Engineer: The target is the KH-like domain of the GTPase Der from Symbiobacterium thermophilum.

Target sequence: RRISTRELNDLVREAVALNPPPSDKGRRLKIFYATQPHVSPPGFVFFVNDSELVHFSYQRYLENQLRQTYAFEGTPINLYFRTRE

Starting nanobody, numbered sequentially along the chain: QVQLQQSGGGLVQAGGSLRLSCAASGRTSSRIIMGWFRQAPGKEREFVGGILLKGTITTYADSVRGRFTISRDDAKATVYLQMNSLKPEDTAVYYCATYDYLDATGSPGKYAIWGQGTQVTVSS

Computed backbone of the complex, before any changes:
């Protein structure tokens, strides 16, 4: 299934607002926007301030929000994080 | 401007259940987070859980996960906190609060609108 870029970014904004990423050494992960370039399996790219700030627990949180919201339960999905310069 | 009215609360024995309500009135947007907080005497206020006023996203503090459930009634603009398997350490004044998450410029916004609080007392 393909999710529109608008819907995806609304979800990401809502997920971050509800559960903000933790700080790491005085820095906090910031997600600028996300896209879905692939659908088989669904693949999502998140453009961030620093991909090293993406902790495993937070990646799992984002994955769970995608699965719950768009009914991807039991479906492999791929999340990729790219540092935007 | 949003106003919050809380109801529910009271005294219950350990293992019991209570349901708290938080009704929002005034102009509300779809971008409102409604959060539940609690404060025990002599302790700092702590986050319990939260929900979007619209949408499906919820989150919970680890101390209450699996025991507390947040739900909403969109027609009444009301959010509920169902508290099950209550423990004496859940004793606190419970508050609901909101913020518009689009006011948070890359950071979570601060909760700006608070309910009046309701006492929950769990006896052993």
């Amino acid at each position: 299934r393909r999710i529109s870029t608008r819907e995806l970014n609304d979800l990401v904004r809502e997920a971050v607002a509800l559960n903000p990423p933790p700080s790491d050494k005085g820095r906090r992960l910031k997600i600028f926007y996300a896209t879905q370039p692939h659908v088989s399996p669904p693949g999502f790219v998140f453009f961030v301030n620093d991909s090293e700030l993406v902790h495993f627990s937070y990646q799992r949180y984002l994955e769970n929000q995608l699965r719950q919201t768009y009914a991807f339960e039991g479906t492999p999905i791929n999340l990729y994080f790219r540092t935007r310069e | 401007q949003v106003q919050l009215q809380q109801s529910g609360g009271g005294l219950v024995q350990a293992g019991g259940s209570l349901r708290l309500s938080c009704a929002a009135s005034g102009r509300t947007s779809s971008r409102i987070i409604m959060g539940w907080f609690r404060q025990a005497p002599g302790k700092e206020r702590e986050f319990v859980g939260g929900i979007l006023l619209k949408g499906t996203i919820t989150t919970y503090a680890d101390s209450v996960r699996g025991r507390f459930t947040i739900s909403r009634d969109d027609a009444k603009a009301t959010v509920y906190l169902q508290m099950n398997s209550l423990k004496p350490e859940d004793t606190a004044v419970y508050y609901c609060a909101t913020y518009d998450y689009l006011d948070a410029t890359g950071s979570p916004g601060k909760y700006a609108i608070w309910g009046q609080g309701t006492q929950v007392t769990v006896s052993s």

Analyst: Every structure and effect here comes from a prediction model and its interface score, not from measurement.

Engineer: What does serine in place of the binder's Gly55, in CDR2, do?

Analyst: The mutant scores below the starting design, which remains the incumbent. Gly55 has no stable contact with the target, and the serine version cannot be placed reliably, so the contacts leave the drop unexplained.

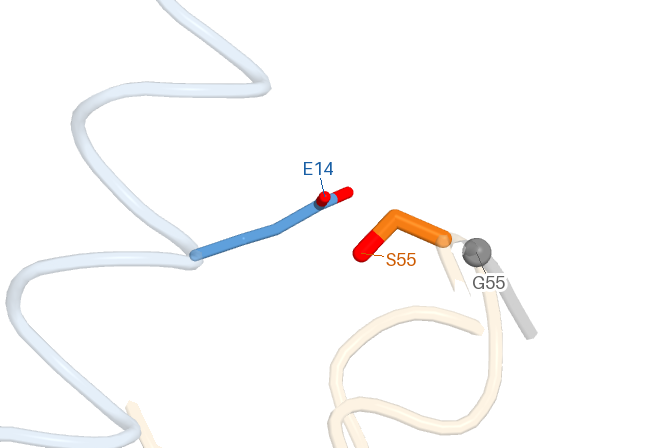
Serine in place of Gly55, overlaid on the earlier pose near target Glu14, with the old residue gray, the new one orange and the target blue. Only one of the repeated predictions is pictured each time, with dashes for its possible hydrogen bonds; some don't hold up in repeat predictions, and the text doesn't count them.

Engineer: What about that same serine together with arginine in place of both Tyr99 and Leu102 in CDR3?

Analyst: The modelled interface improves, and this mutant becomes the incumbent. The binder shifts its pose, and Ser55 gains a hydrogen bond to target Glu14. Arg99 bonds to the backbone of target Ala17 as the tyrosine did, while position 102 still makes no lasting contact. Since the serine alone ranks lower, the gain seems to need at least one arginine, though which is unclear.

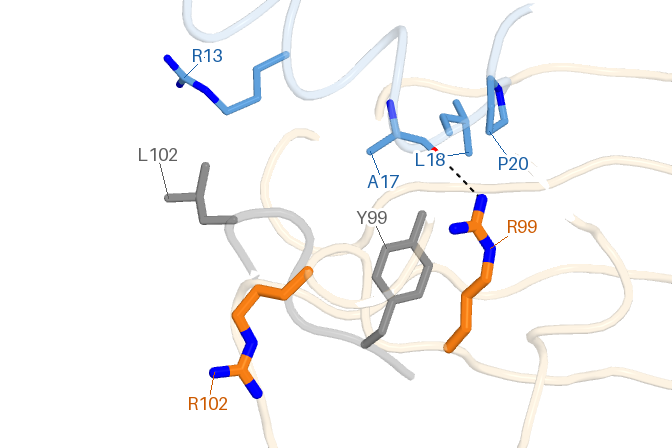
Arginines in place of Tyr99 and Leu102, with target Arg13, Ala17, Leu18 and Pro20.

Engineer: Next come alanine in place of Gly50 and arginine in place of Lys54 in CDR2, with proline in place of Tyr101 in CDR3.

Analyst: That ranks worse than the incumbent. Gly50 only grazes target Leu18 and Lys54 only grazes target Glu14, whereas Tyr101 rests against target Ala17. The mutant has no dependable pose. Proline removes an aromatic surface and constrains the loop, a plausible cost, but any of the three could contribute.

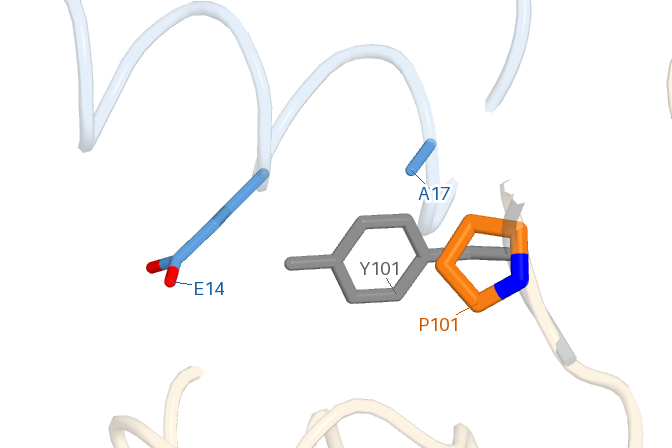
Proline in place of Tyr101, overlaid on the earlier pose beside target Glu14 and Ala17.

Engineer: And threonine in place of Arg31 in CDR1, with leucine in place of Thr105 in CDR3?

Analyst: The pair is far inferior by the score. Neither original residue touches the target consistently, yet the mutant loses any well-defined placement. The contacts do not show why.

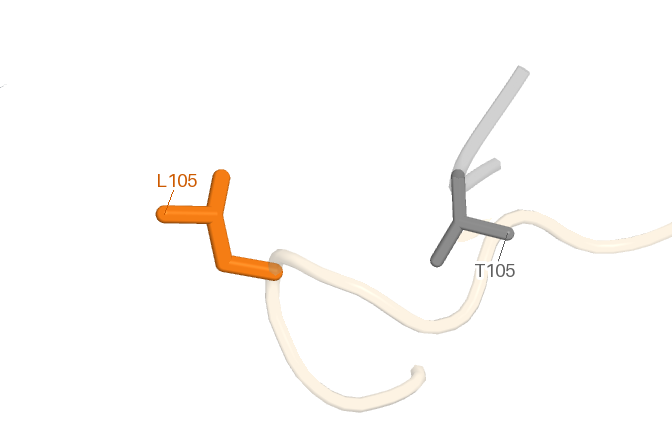
Leucine in place of Thr105, overlaid on the earlier pose, with no target residue close enough to draw.

Engineer: How does the binder fare with threonine in place of Gly50, asparagine in place of Ile57 and isoleucine in place of Thr105?

Analyst: It ranks much lower, and its pose is uncertain. In the incumbent, Ile57 of CDR2 lies against target Leu11, Glu14, Ala15 and Leu18, a largely nonpolar helical surface. A polar amide probably suits that patch poorly, although the other two mutations prevent a firm attribution.

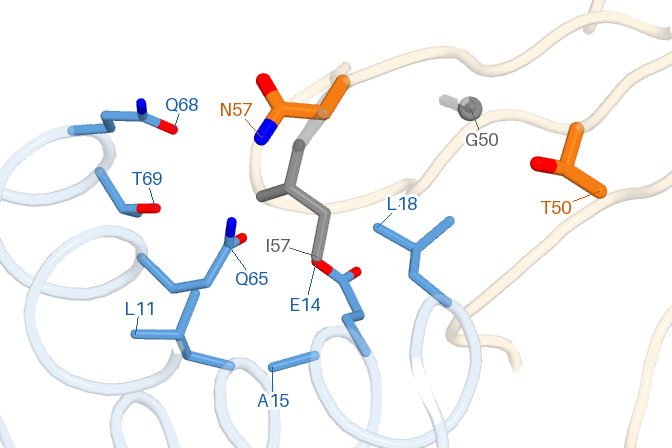
Asparagine in place of Ile57 and threonine in place of Gly50, with target Leu11, Glu14, Ala15 and Leu18.

Engineer: Suppose CDR3 takes lysine in place of Tyr101 and arginine in place of Asp103.

Analyst: The modelled interface deteriorates sharply, leaving no trustworthy pose. The ring that covers target Ala17 is gone, while Asp103 has no regular contact to lose. Lost packing or the extra positive charge on an already arginine-bearing loop might be responsible.

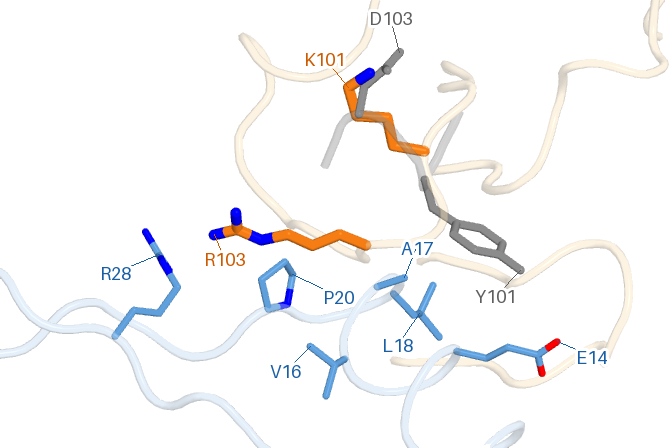
Lysine in place of Tyr101 and arginine in place of Asp103, overlaid on the earlier pose near target Glu14, Ala17, Pro20 and Arg28.

Engineer: What happens with only phenylalanine in place of Thr59, in CDR2?

Analyst: It scores far below the incumbent. Thr59 sits against target Leu18, and with phenylalanine the binder finds no convincing position. An aromatic ring often pairs well with leucine, but this site may be unable to accommodate something so large and rigid.

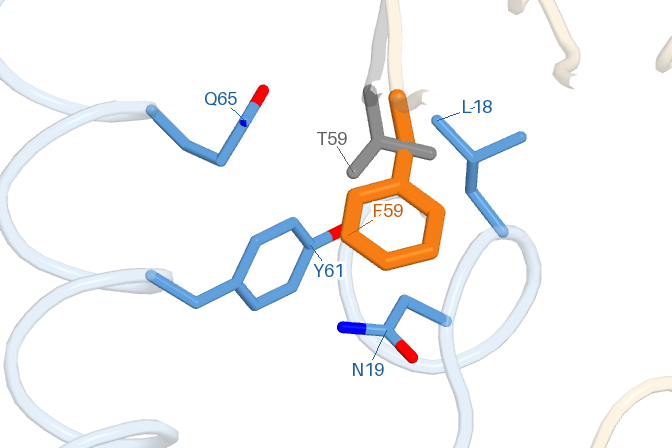
Phenylalanine in place of Thr59, with target Leu18, Asn19, Tyr61 and Gln65.

Engineer: Take lysine in place of the binder's Ile57, valine in place of Thr58 and leucine in place of Arg99.

Analyst: This mutant ranks far worse and cannot be placed with confidence. Lysine brings charge to the nonpolar patch under Ile57. Thr58 has a backbone hydrogen bond with target Gln65 and also bonds to target Gln68, while Arg99 bonds to the backbone of target Ala17. Valine and leucine side chains cannot form hydrogen bonds, so all three mutations are suspects.

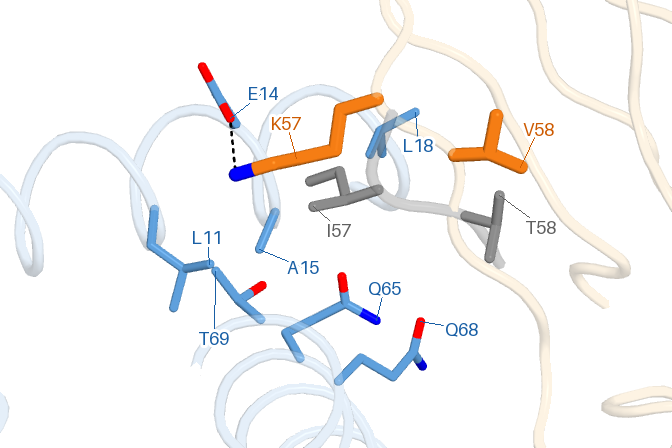
Lysine in place of Ile57 and valine in place of Thr58, with target Leu11, Leu18, Gln65 and Gln68.

Engineer: What of tyrosine in place of Ser55 and leucine in place of Ile57, both in CDR2?

Analyst: By the score it is greatly inferior, and no clear pose emerges. Tyrosine puts a bulky ring where the small serine bonds to target Glu14, whereas leucine keeps position 57 nonpolar and similar in size. The tyrosine looks the more disruptive, but the pair does not isolate it.

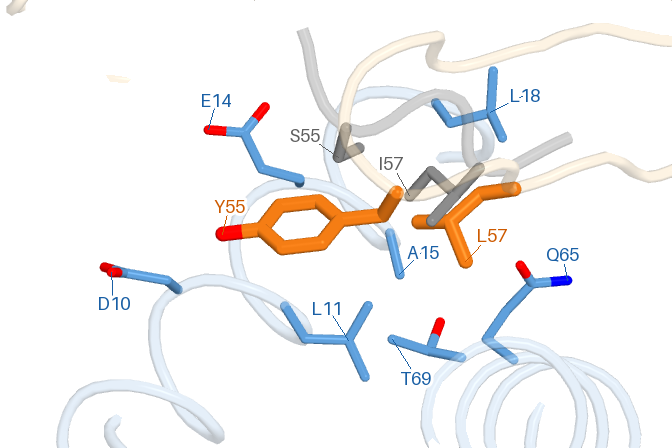
Tyrosine in place of Ser55 and leucine in place of Ile57, with target Asp10, Leu11, Glu14 and Leu18.

Engineer: And arginine in place of the binder's Thr58, with leucine in place of Tyr101?

Analyst: That ranks far lower, with the binder's placement unresolved. A long arginine may not reproduce the compact threonine's bonds to target Gln65 and Gln68, and leucine may not cover target Ala17 as a flat ring does. Their effects cannot be separated.

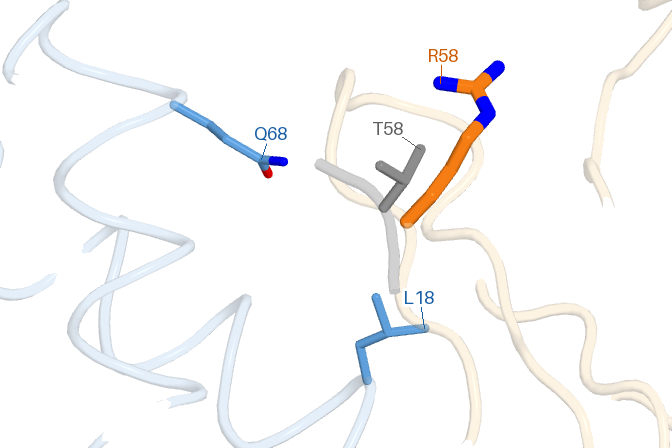
Arginine in place of Thr58, with target Leu18 and Gln68.

Engineer: What of valine in place of Ile33 in CDR1, with leucine in place of Ile57?

Analyst: It scores above the incumbent and replaces it. Val33 keeps the contact with target Leu18 but gives up Ala17. Leu57 holds target Leu11, Glu14, Ala15 and Leu18 and also reaches Gln65. Elsewhere, binder Asp62 gains a salt bridge to target Arg60, and binder Arg99 settles against target Pro20. Reshaping these nonpolar side chains may seat the binder better, though neither earns sole credit. Leucine is evidently acceptable here, which adds suspicion to the earlier Tyr55.

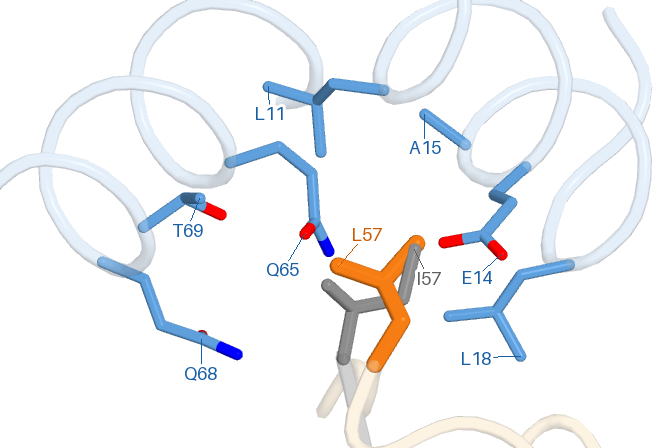
Leucine in place of Ile57, with target Leu11, Glu14, Ala15, Leu18 and Gln65.

Engineer: How does lysine in place of Arg99, in CDR3, compare?

Analyst: The modelled interface deteriorates greatly. Arg99 now bonds to the backbone of both target Ala17 and Leu18 and leans on Pro20, but lysine keeps only the Ala17 bond. Binder Leu57 also loses target Ala15 and Leu18, and the Asp62 salt bridge breaks, although binder Val33 picks up target Ala17. Positive charge alone seems insufficient. Arginine's broad guanidinium group may be what bridges two backbone carbonyls and steadies the pose.

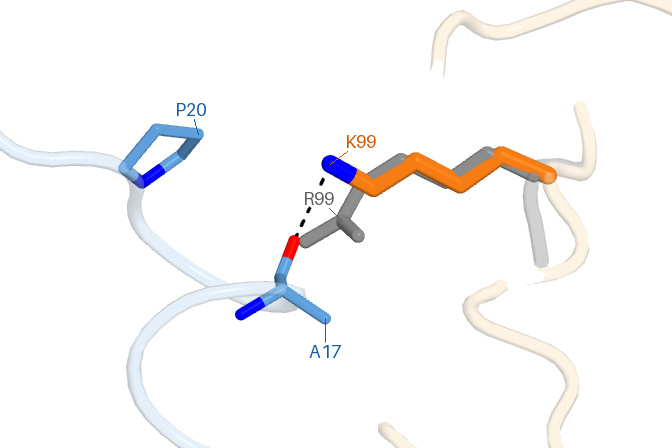
Lysine in place of Arg99 near target Ala17 and Pro20, with the old binder overlaid on the new pose.

Engineer: Next is glutamate in place of both Leu52 and Thr58 in CDR2, with aspartate in place of Tyr101.

Analyst: The mutant ranks much worse and has no reliable pose. Leu52 lies against target Glu14, Ala17 and Leu18, Thr58 bonds to target Gln65 and Gln68, and Tyr101 covers target Ala17. Carboxylates are costly to bury and could repel that glutamate, but the loss cannot be assigned to any one of them.

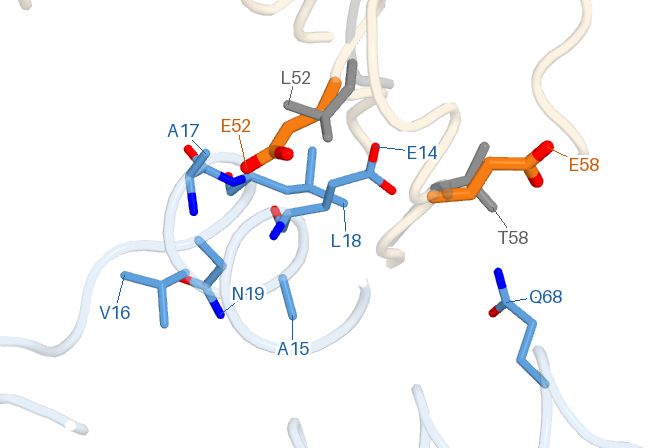
Glutamates in place of Leu52 and Thr58, overlaid on the earlier pose with target Glu14, Ala17, Leu18 and Gln68.

Engineer: What does isoleucine in place of the binder's Gly50 do by itself?

Analyst: It scores far below the incumbent. Glycine just brushes target Leu18, and the isoleucine version has no settled placement. The mutants carrying alanine or threonine here also rank lower, suggesting that there is little room for a side chain.

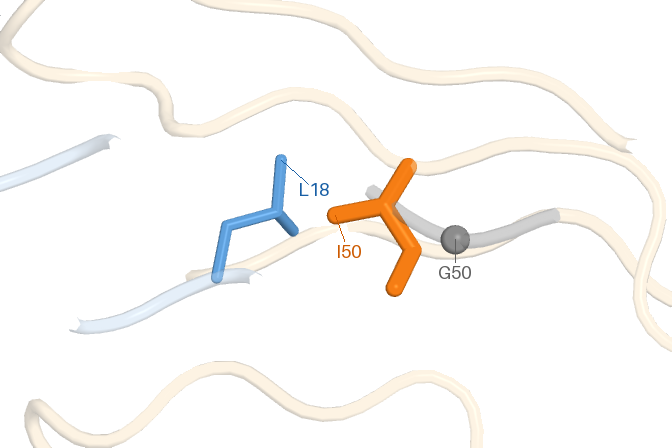
Isoleucine in place of Gly50, with target Leu18.

Engineer: And tyrosine in place of the binder's Leu57?

Analyst: That is far inferior by the score. Leucine nestles among target Leu11, Glu14, Ala15, Leu18 and Gln65, while tyrosine yields no credible pose. Taken with the asparagine and lysine mutants, this suggests a site suited to a medium-sized aliphatic side chain.

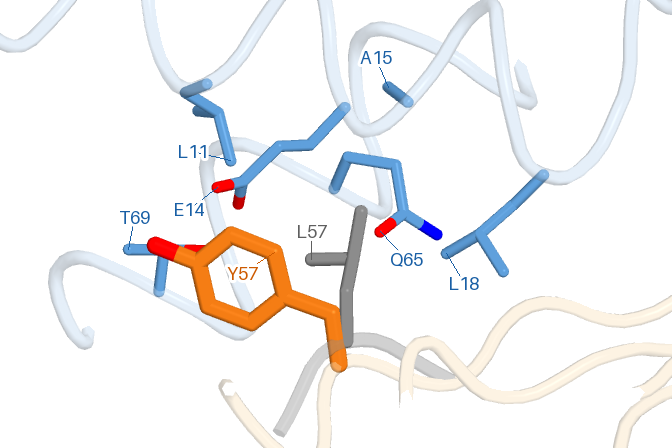
Tyrosine in place of Leu57, with target Leu11, Glu14, Ala15, Leu18 and Gln65.

Engineer: And glycine in place of Thr56, in CDR2?

Analyst: This mutant is superior by the score and becomes the incumbent. Neither threonine nor glycine holds a persistent contact here, so the contacts do not account for the gain. Glycine's flexibility might help the loop position Leu57 and Thr58, but that is conjecture.

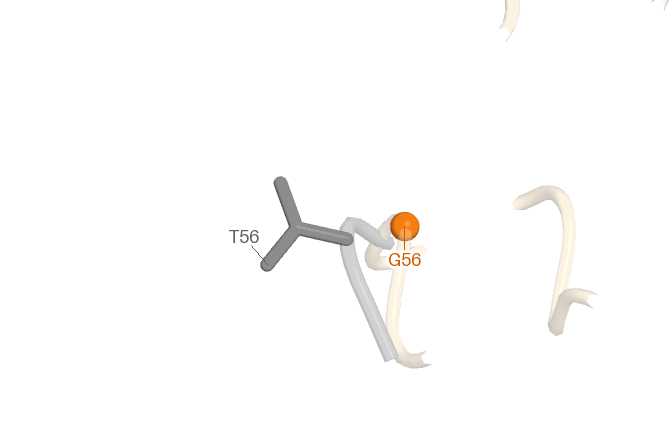
Glycine in place of Thr56, with no target residue near enough to show.

Engineer: What about lysine in place of the binder's Thr59?

Analyst: It ranks lower. Lysine keeps threonine's contact with target Leu18, adds contacts with target Asn19 and Tyr61, and hydrogen bonds to Asn19, so extra contacts need not mean a better interface. Partly burying a charge may cost more than they return. Both this and the phenylalanine result fit a preference for a small residue.

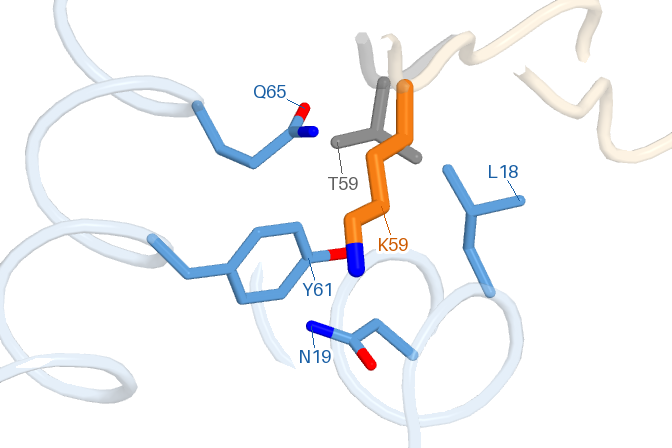
Lysine in place of Thr59, with target Leu18, Asn19, Tyr61 and Gln65.

Engineer: Suppose CDR1 takes serine in place of Arg31 and tyrosine in place of Ile32.

Analyst: The mutant scores about level with the incumbent and is not kept. Neither position engages the target steadily before or after, which fits the lack of effect.

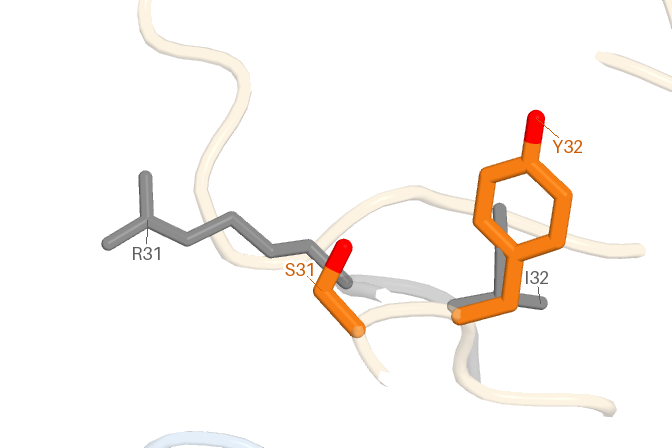
Serine in place of Arg31 and tyrosine in place of Ile32, with no target residue close enough to draw.

Engineer: How about isoleucine in place of Thr28 and valine in place of Met34 in CDR1, with valine in place of Ala104 in CDR3?

Analyst: The ranking is essentially unchanged, so the incumbent stays. None of these positions has a stable target contact in either form. Binder Arg99 and Pro108 both lose their packing against target Pro20, which suggests that those contacts matter little.

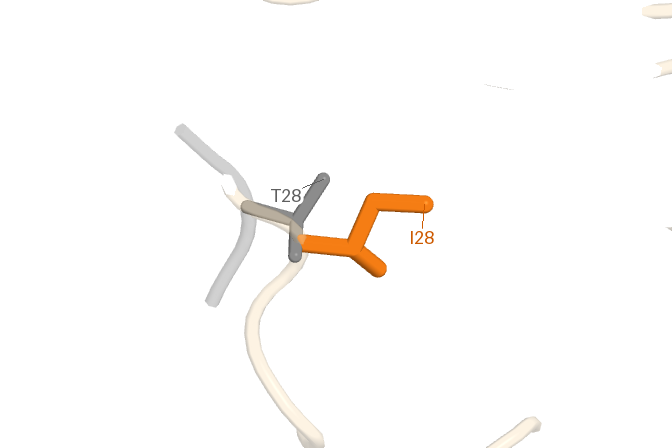
Isoleucine in place of Thr28, with no target residue near enough to show.

Engineer: Which design is best overall?

Analyst: The one that carries Val33, Ser55, Gly56, Leu57, Arg99 and Arg102. It ranks far higher than the starting design, and its interface is predicted with moderate confidence.

Final sequence: QVQLQQSGGGLVQAGGSLRLSCAASGRTSSRIVMGWFRQAPGKEREFVGGILLKSGLTTYADSVRGRFTISRDDAKATVYLQMNSLKPEDTAVYYCATRDYRDATGSPGKYAIWGQGTQVTVSS

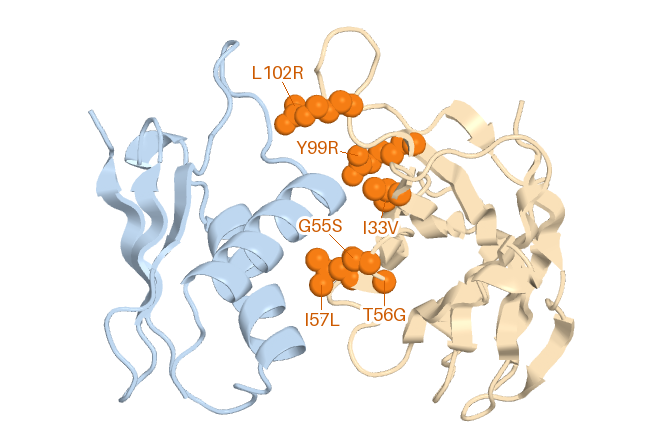
The whole final complex, with the target pale blue, the binder pale orange and the side chains that differ from the start as orange spheres.

Engineer: So what does this target want from a binder?

Analyst: The predictions favor compact nonpolar packing on the target helix bearing Leu11, Glu14, Ala15, Ala17 and Leu18. Binder position 57 is central and suits leucine or isoleucine. Around it, the binder's Val33 and small Thr59 meet target Leu18, Leu52 meets target Glu14, and the Tyr101 ring covers target Ala17.

They also favor polar anchors around that patch: binder Thr58 bonding to target Gln65 and Gln68, framework Asp62 pairing with target Arg60, and arginine at binder position 99 bonding to the backbone of target Ala17 and Leu18. Glycine is preferred at binder positions 50 and 56, while Ser55 is supported only alongside the CDR3 arginines.

The clearest things to avoid, from single mutations, are isoleucine at binder position 50, tyrosine at 57, phenylalanine or lysine at 59, and lysine at 99. Less directly, the combined mutants argue against polar or charged residues at 52 and 57, and against replacing Thr58 or Tyr101.